# Shaping a minibinder against holo-[acyl-carrier-protein] synthase

Our target was holo-[acyl-carrier-protein] synthase from an unclassified member of the Spirochaetota.

Target sequence: MIVGTGIDLVKIIRIEELFVQYGDRFLKKILSSEEIKNIPSVQKEEYIAGRFAAKEALAKATEHRFNMTEISVLNDSSGKPFFSGKFFENEMAGKKIHLSISHDGDYAVAFVVIEA

Starting minibinder: HSSSERERIRRELKRVIRKLIAYFREEGQERAVRVLESMLSDVGSFSDSKPRVFLRALQRILRALQ

In silico complex, binder last:
């Protein structure tokens, strides 16, 4: 049974502007320590935008509150994104979470579906 | 053609959105249906890479739900 959905669209240029303006302070508000360590040297704005969109989509999909820095978006060996963190062992225990992230030039999009 | 390619992508996006609407309607997910219906009405006005980025995201979710 689907119990929540969320979709979020992020302009990558907006992420670029925020990163240029605020630097590490911006990143430390939205990324986990692990995600910060994994920031690529090229096209980092796409990476940041995708993670932000994913966490915004999750926030829309669930009634539970969370700190964005306590959640990691990681990739499995095939490159598929997934959520990681204590939130998924506690508040989301027993739920199946579908996450899709896409970016193409100007935008990043994330789509979250929660099944119970 | 770049223009022809964009129209093909918009048609595919509309098709995927309609499939997701049907799925979520059967699941009683009224909020999700309203969001997707709003997106469907806006597809024609999507610029640049929007149709492509949405298409990829929604296709992956549609496949995962089937």

Every structure here was computed, so take each effect on binding as a prediction, not a measurement.

## The tip of helix 3 and the supporting helices

The first step, L65E, was predicted to impair binding severely. The leucine, at the end of the binder's helix 3, had only brushed the target's H98, V113 and E115. With glutamate there, the complex could not be modelled reliably. Perhaps a negative charge was unwelcome so near E115.

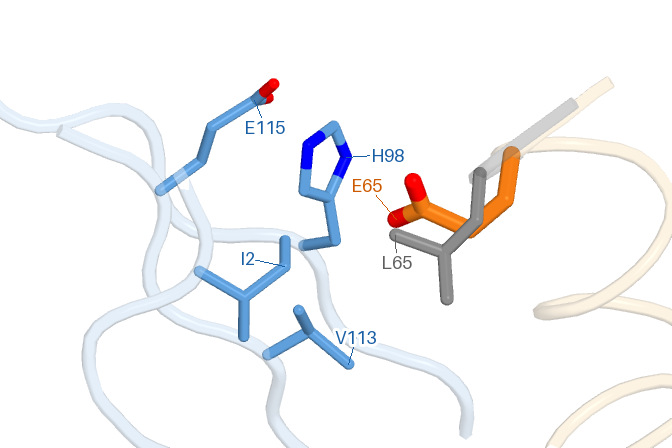
L65E near the target's I2, H98, V113 and E115, with the old side chain gray, the new one orange and target residues blue. Here and below, any dashes link polar atoms that lie close in one sampled model; only those that persist from model to model count as bonds in the text.

Next came R31A, and relative to the working design, still our starting sequence, predicted binding deteriorated sharply. Neither arginine nor alanine at this spot in helix 2 held a steady contact with the target, so these contacts left the loss unexplained.

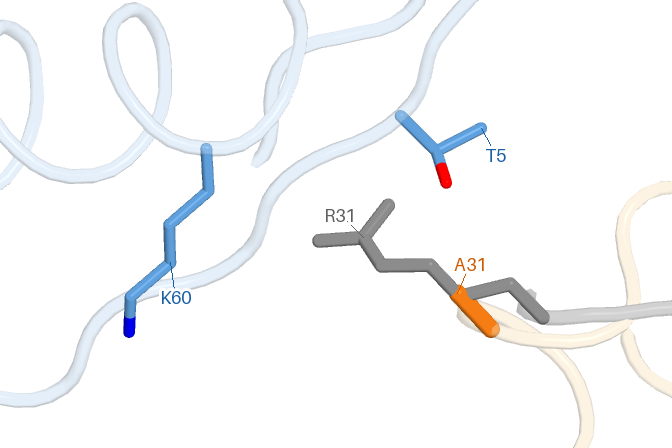
R31A with the target's T5 and K60.

The L65R variant's modelled grip was far looser than the working design's. Arginine made a hydrogen bond to the target's H98 and a salt bridge with E115, which the leucine had merely grazed. But the binder's I61 and A64 came away from H98, and its V53 from S102. The new polar bonds apparently could not make up for a less snug helix.

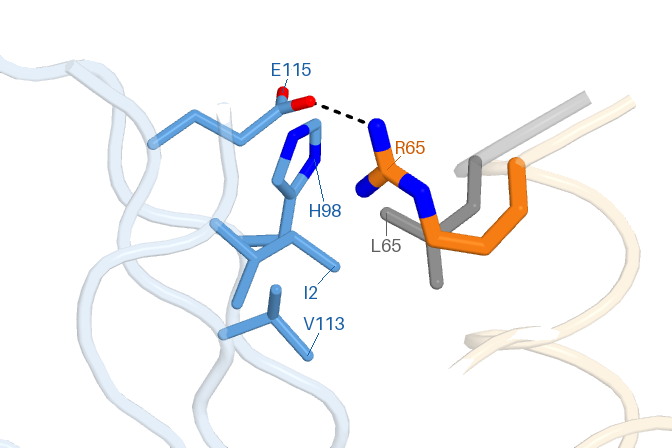
L65R beside the target's I2, H98, V113 and E115.

The sequence containing L20V was predicted to bind much more loosely. The leucine in helix 1 had just reached the target's F111, and the shorter valine made no lasting contact. The binder's E27 and L65 gained contact with I2 and V113, respectively, to no avail. Valine favors helices less than leucine does, so the binder's own fold may have suffered.

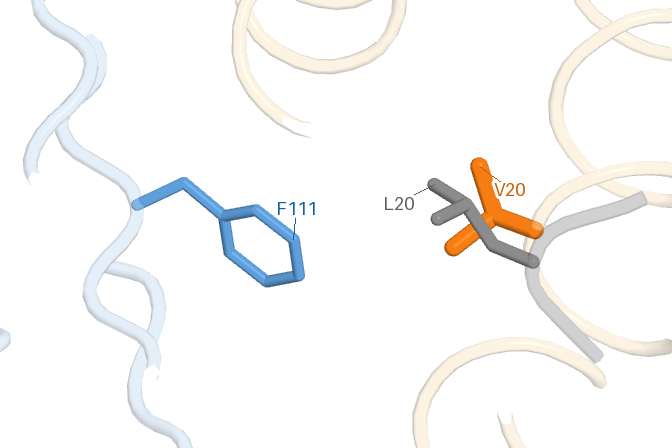
L20V with the target's F111.

## Helix 3 along the target's strands

The computed affinity of V53N came out far behind. This valine in helix 3 had nestled among the target's S102, H103, Y107 and V109, while its backbone hydrogen-bonded to S102. Asparagine left no trustworthy binding arrangement. Burying an amide means giving up its bonds to water, a cost this site probably could not repay.

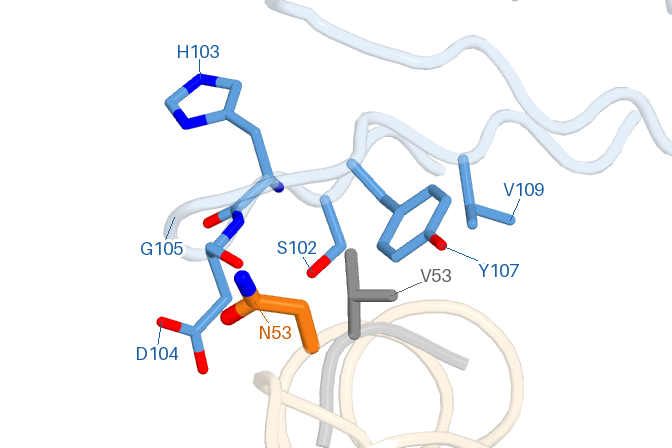
V53N, laid onto the earlier design's pose, with the target's S102, H103, D104, G105, Y107 and V109.

R60E was predicted to improve binding. The arginine in helix 3 had hydrogen-bonded to the backbone of the target's I101, whereas glutamate rested against S100. The binder's I61 also gained contact with L99, and its E27 met I2 and hydrogen-bonded to that residue's backbone. A better overall seating may have outweighed the lost bond. We carried R60E forward in the working design.

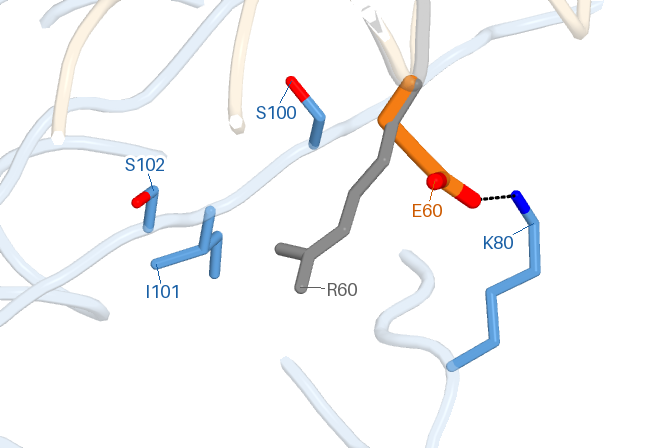
R60E with the target's K80, S100, I101 and S102.

With L65N, predicted binding deteriorated steeply against the new working design. Leucine had lightly touched the target's I2, H98 and V113, and asparagine gave no dependable complex. Negative, positive and neutral polar replacements had now all fared badly here. That suggested a need for leucine's nonpolar character, whether for the interface or for the binder's own core.

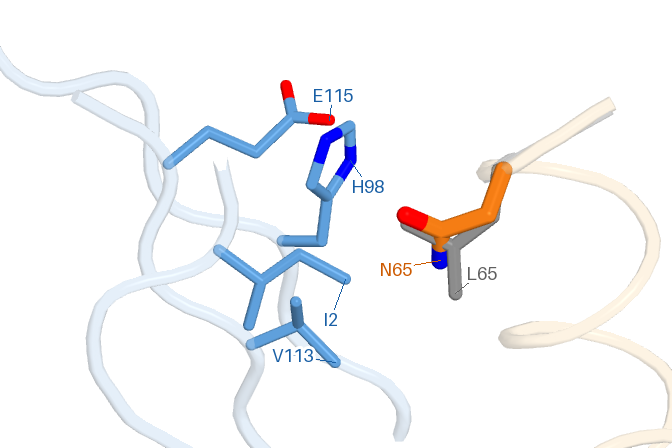
L65N near the target's I2, H98, V113 and E115.

The A64G variant's predicted grip was looser than before. Alanine, late in helix 3, had sat against the target's H98, which glycine hardly reached. The binder's I61 picked up V113 and its L65 picked up H98, but losing a methyl group and making the helix more flexible likely cost more.

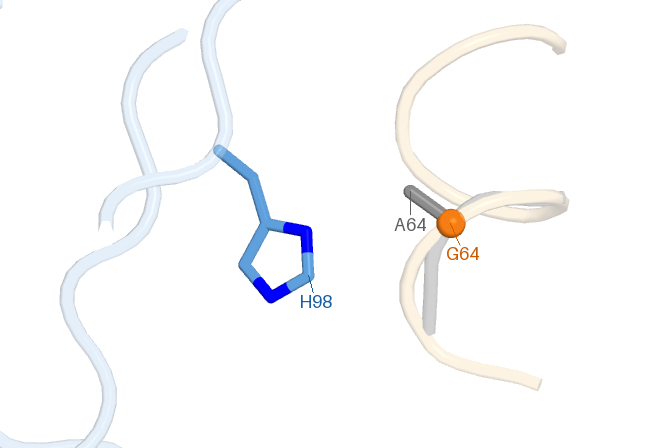
A64G beside the target's H98.

The sequence containing I61A bound far more loosely in the prediction. The isoleucine in helix 3 had covered the target's H98, L99, S100 and F111, and alanine retained only F111. Although the binder's L65 gained contact with V113, the small side chain presumably left too much of this surface unfilled.

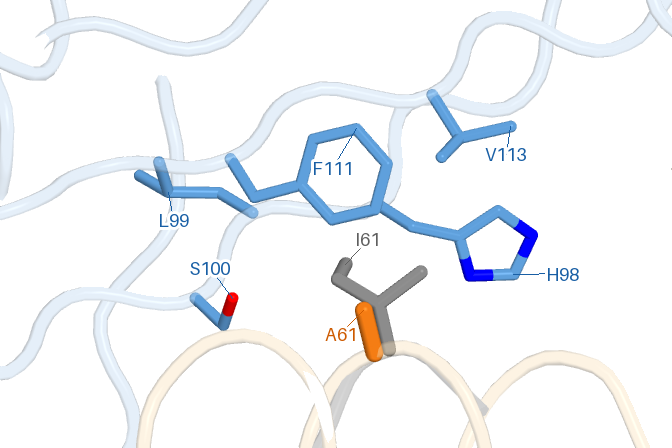
I61A with the target's H98, L99, S100, F111 and V113.

## Beside the acidic loop and along the neighboring strands

The expected affinity of D48N came out behind. Both aspartate and asparagine, in the binder's loop before helix 3, skimmed the target's D106 and Y107. You might have thought that removing a negative charge near D106 would help, and the contacts did not say why it hurt. Aspartate often stabilizes the start of a helix, which was one possible reason.

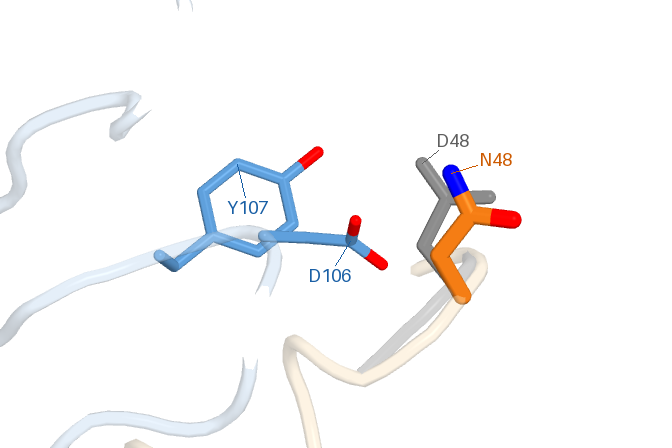
D48N near the target's D106 and Y107.

K50Q was expected to weaken binding a great deal. Lysine and glutamine, early in helix 3, both leaned on the target's Y107. Elsewhere, though, the binder's R52 lost its salt bridge with D104, and its E27 lost the hydrogen bond to I2's backbone. Lysine's positive charge may have helped settle the binder beside the target's acidic loop.

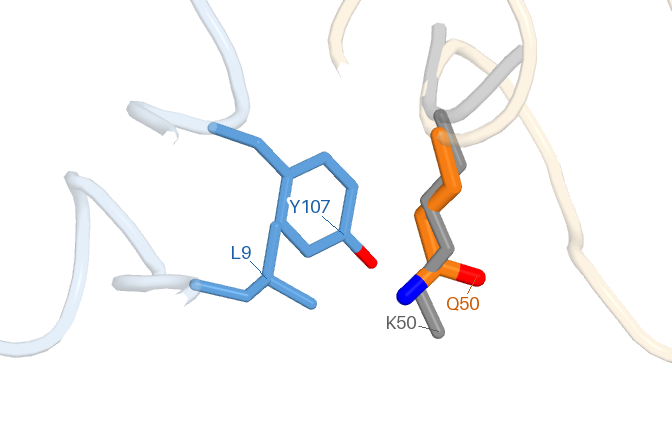
K50Q with the target's L9 and Y107.

For A57E, modelled binding deteriorated drastically. Alanine, midway along helix 3, had fitted against the target's V109, with its backbone hydrogen-bonded to S100. The glutamate variant could not be placed with any certainty. Where a helix lies this close, there was probably no room for a long, charged side chain.

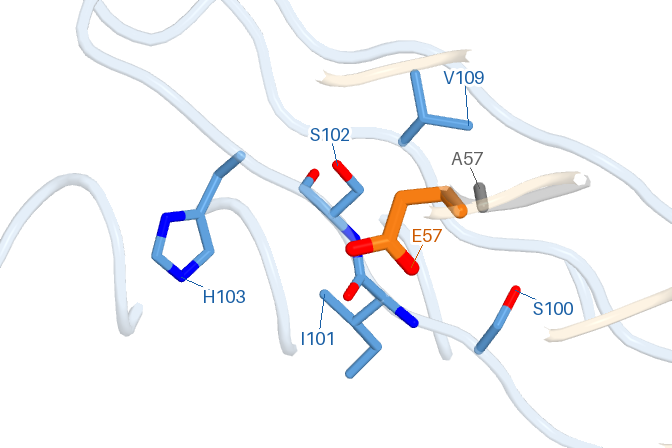
A57E, laid onto the earlier design's pose, with the target's S100, I101, S102, H103 and V109.

The S49E variant's computed grip was much looser. Serine, at the start of helix 3, had made glancing contact with the target's D104, D106 and Y107. Glutamate brought a negative charge close to D104. The binder's E60 gained a hydrogen bond to S100 and its I61 reached V113, but its E27 left I2 and its A57 left V109. Repulsion plausibly shifted the binder.

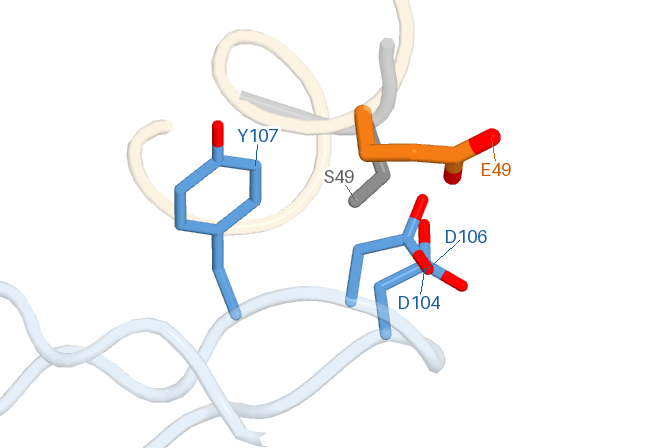
S49E beside the target's D104, D106 and Y107.

The sequence containing K50N was expected to bind far more loosely. Lysine had lain against the target's Y107, and asparagine yielded no credible complex. Like glutamine, it was shorter and uncharged, so lysine's reach, its charge or both seemed to matter.

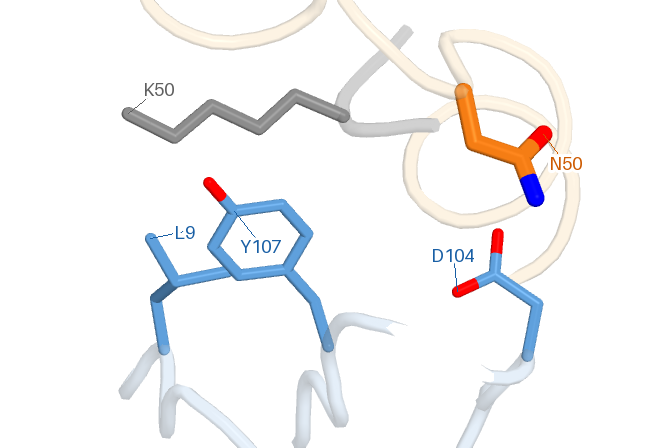
K50N, laid onto the earlier design's pose, with the target's L9, D104 and Y107.

## The nonpolar face and its edge

The predicted affinity of F54Y came out ahead. In helix 3, tyrosine covered the same target residues as phenylalanine had: I7, L9 and V109. Its hydroxyl showed no new hydrogen bond, and the binder's E27 eased away from I2, so the contacts did not account for the gain. F54Y joined R60E in the working design.

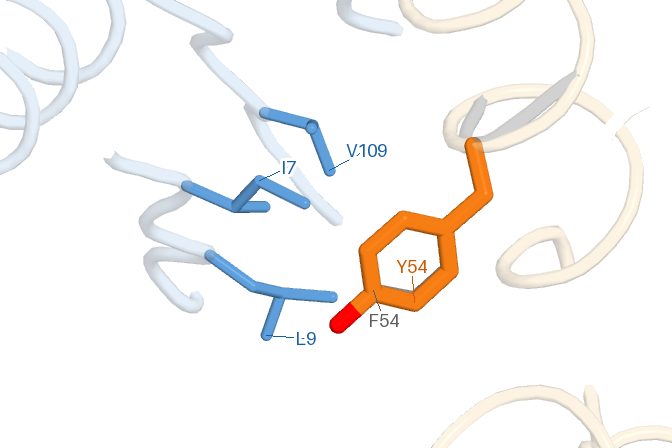
F54Y against the target's I7, L9 and V109.

L58H was predicted to impair binding badly. Both leucine and histidine in helix 3 met the target's F111, but the binder's F24 now lost F111 and its I61 lost L99. New contacts from the binder's E60 to S100 and its I61 to V113 did not compensate. A polar ring likely disturbed the nonpolar cluster around F111.

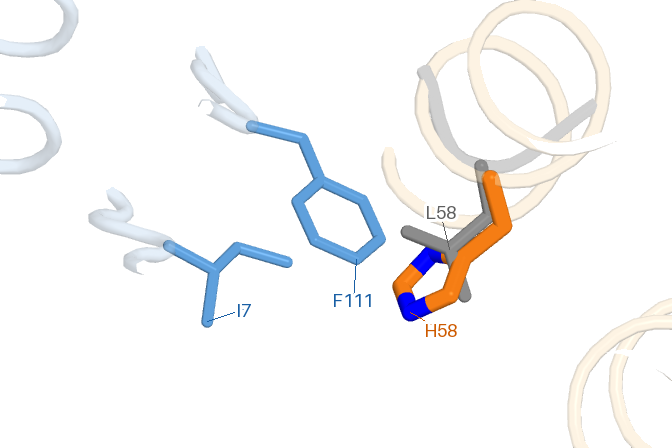
L58H with the target's I7 and F111.

With I61K, predicted binding fell far below that of the working design. Isoleucine's fit against the target's H98, L99, S100 and F111 gave way to a complex too uncertain to interpret. Taken with the alanine result, this suggested that the position needed both bulk and nonpolar character.

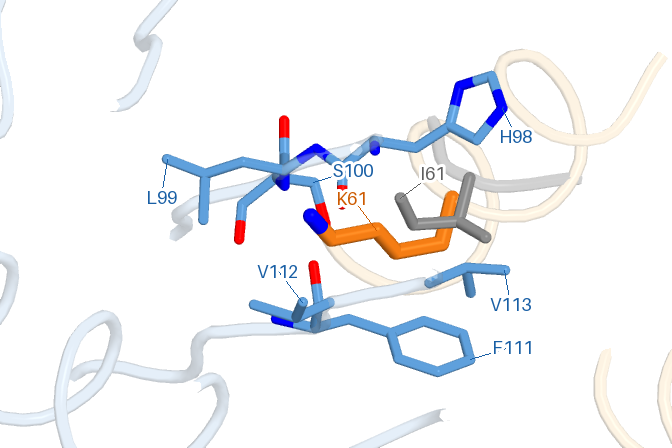
I61K, laid onto the earlier design's pose, with the target's H98, L99, S100, F111, V112 and V113.

The E27N variant's modelled grip was about the same as before. Glutamate in helix 1 had been in faint contact with the target's M1 and I2, and asparagine settled against I2. This edge position seemed to tolerate either polar residue, and the working design kept E27.

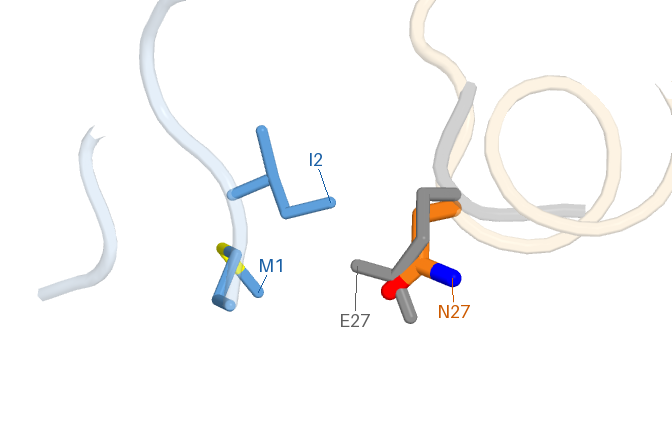
E27N near the target's M1 and I2.

The sequence containing Y54L was predicted to bind more loosely. Leucine kept the target's L9 and V109 but missed I7, which both aromatic rings had reached. The binder's R56 gained a salt bridge with D104, while its V53 lost A108 and its A57 lost V109. A broad ring apparently suited this patch better, and we kept tyrosine.

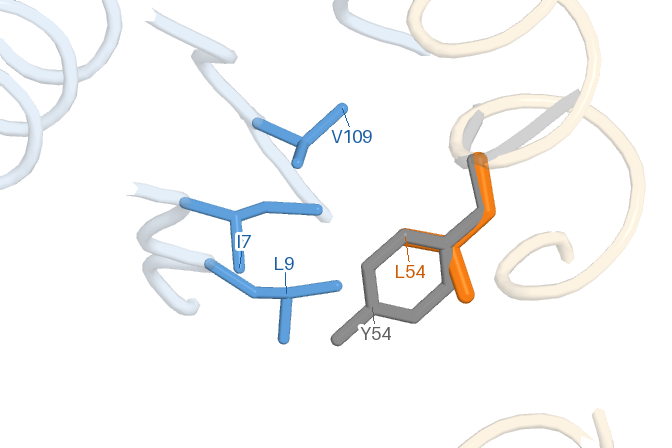
Y54L against the target's I7, L9 and V109.

## The whole interface

The best design carried F54Y/R60E. It was predicted to bind far better than the starting sequence, with a confidently modelled interface.

Final minibinder: HSSSERERIRRELKRVIRKLIAYFREEGQERAVRVLESMLSDVGSFSDSKPRVYLRALQEILRALQ

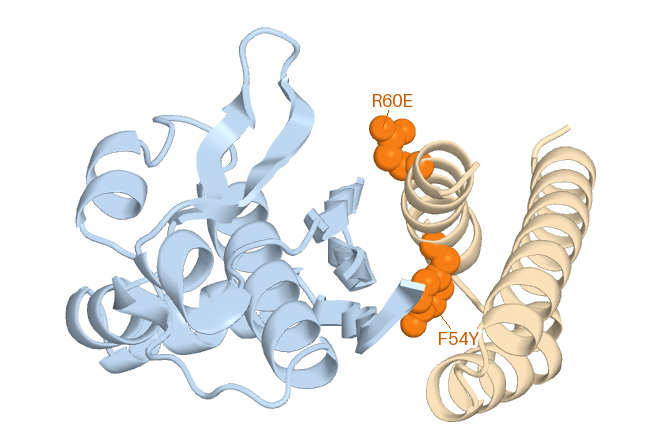
The final complex, with the target pale blue, the binder pale orange and the side chains that differ from the start as orange spheres.

So what did this target want? The predictions favored a helix laid closely along its strands. On the binder, that meant a compact nonpolar V53 against S102, H103, Y107 and V109, and an aromatic residue at 54, preferably tyrosine, over I7, L9 and V109. It also meant a small A57 against V109, a nonpolar L58 against F111, a bulky nonpolar I61 across H98 to S100 and F111, and A64 against H98. At binder position 60, glutamate was preferred to arginine.

Near the target's acidic loop, the models favored keeping the binder's D48, S49 and K50. In the final complex, that serine hydrogen-bonded to D104 and D106, and the lysine lay against L9 and Y107. At the other end, the binder's Y23, F24, Q29 and A32 together covered I2, T5 and F111, though none was varied. The binder's L20, R31 and L65 were worth keeping despite their sparse earlier contacts, and R31 did hydrogen-bond to the backbones of the target's T5 and K60 in the final model.

The predictions argued against polar or charged replacements at binder positions 53, 57, 58, 61 and 65, against trimming side chains at 20, 31, 61 and 64, and against a glutamate at 49, beside the target's D104. Throughout, a new contact was no guarantee of better predicted binding when the fit loosened elsewhere.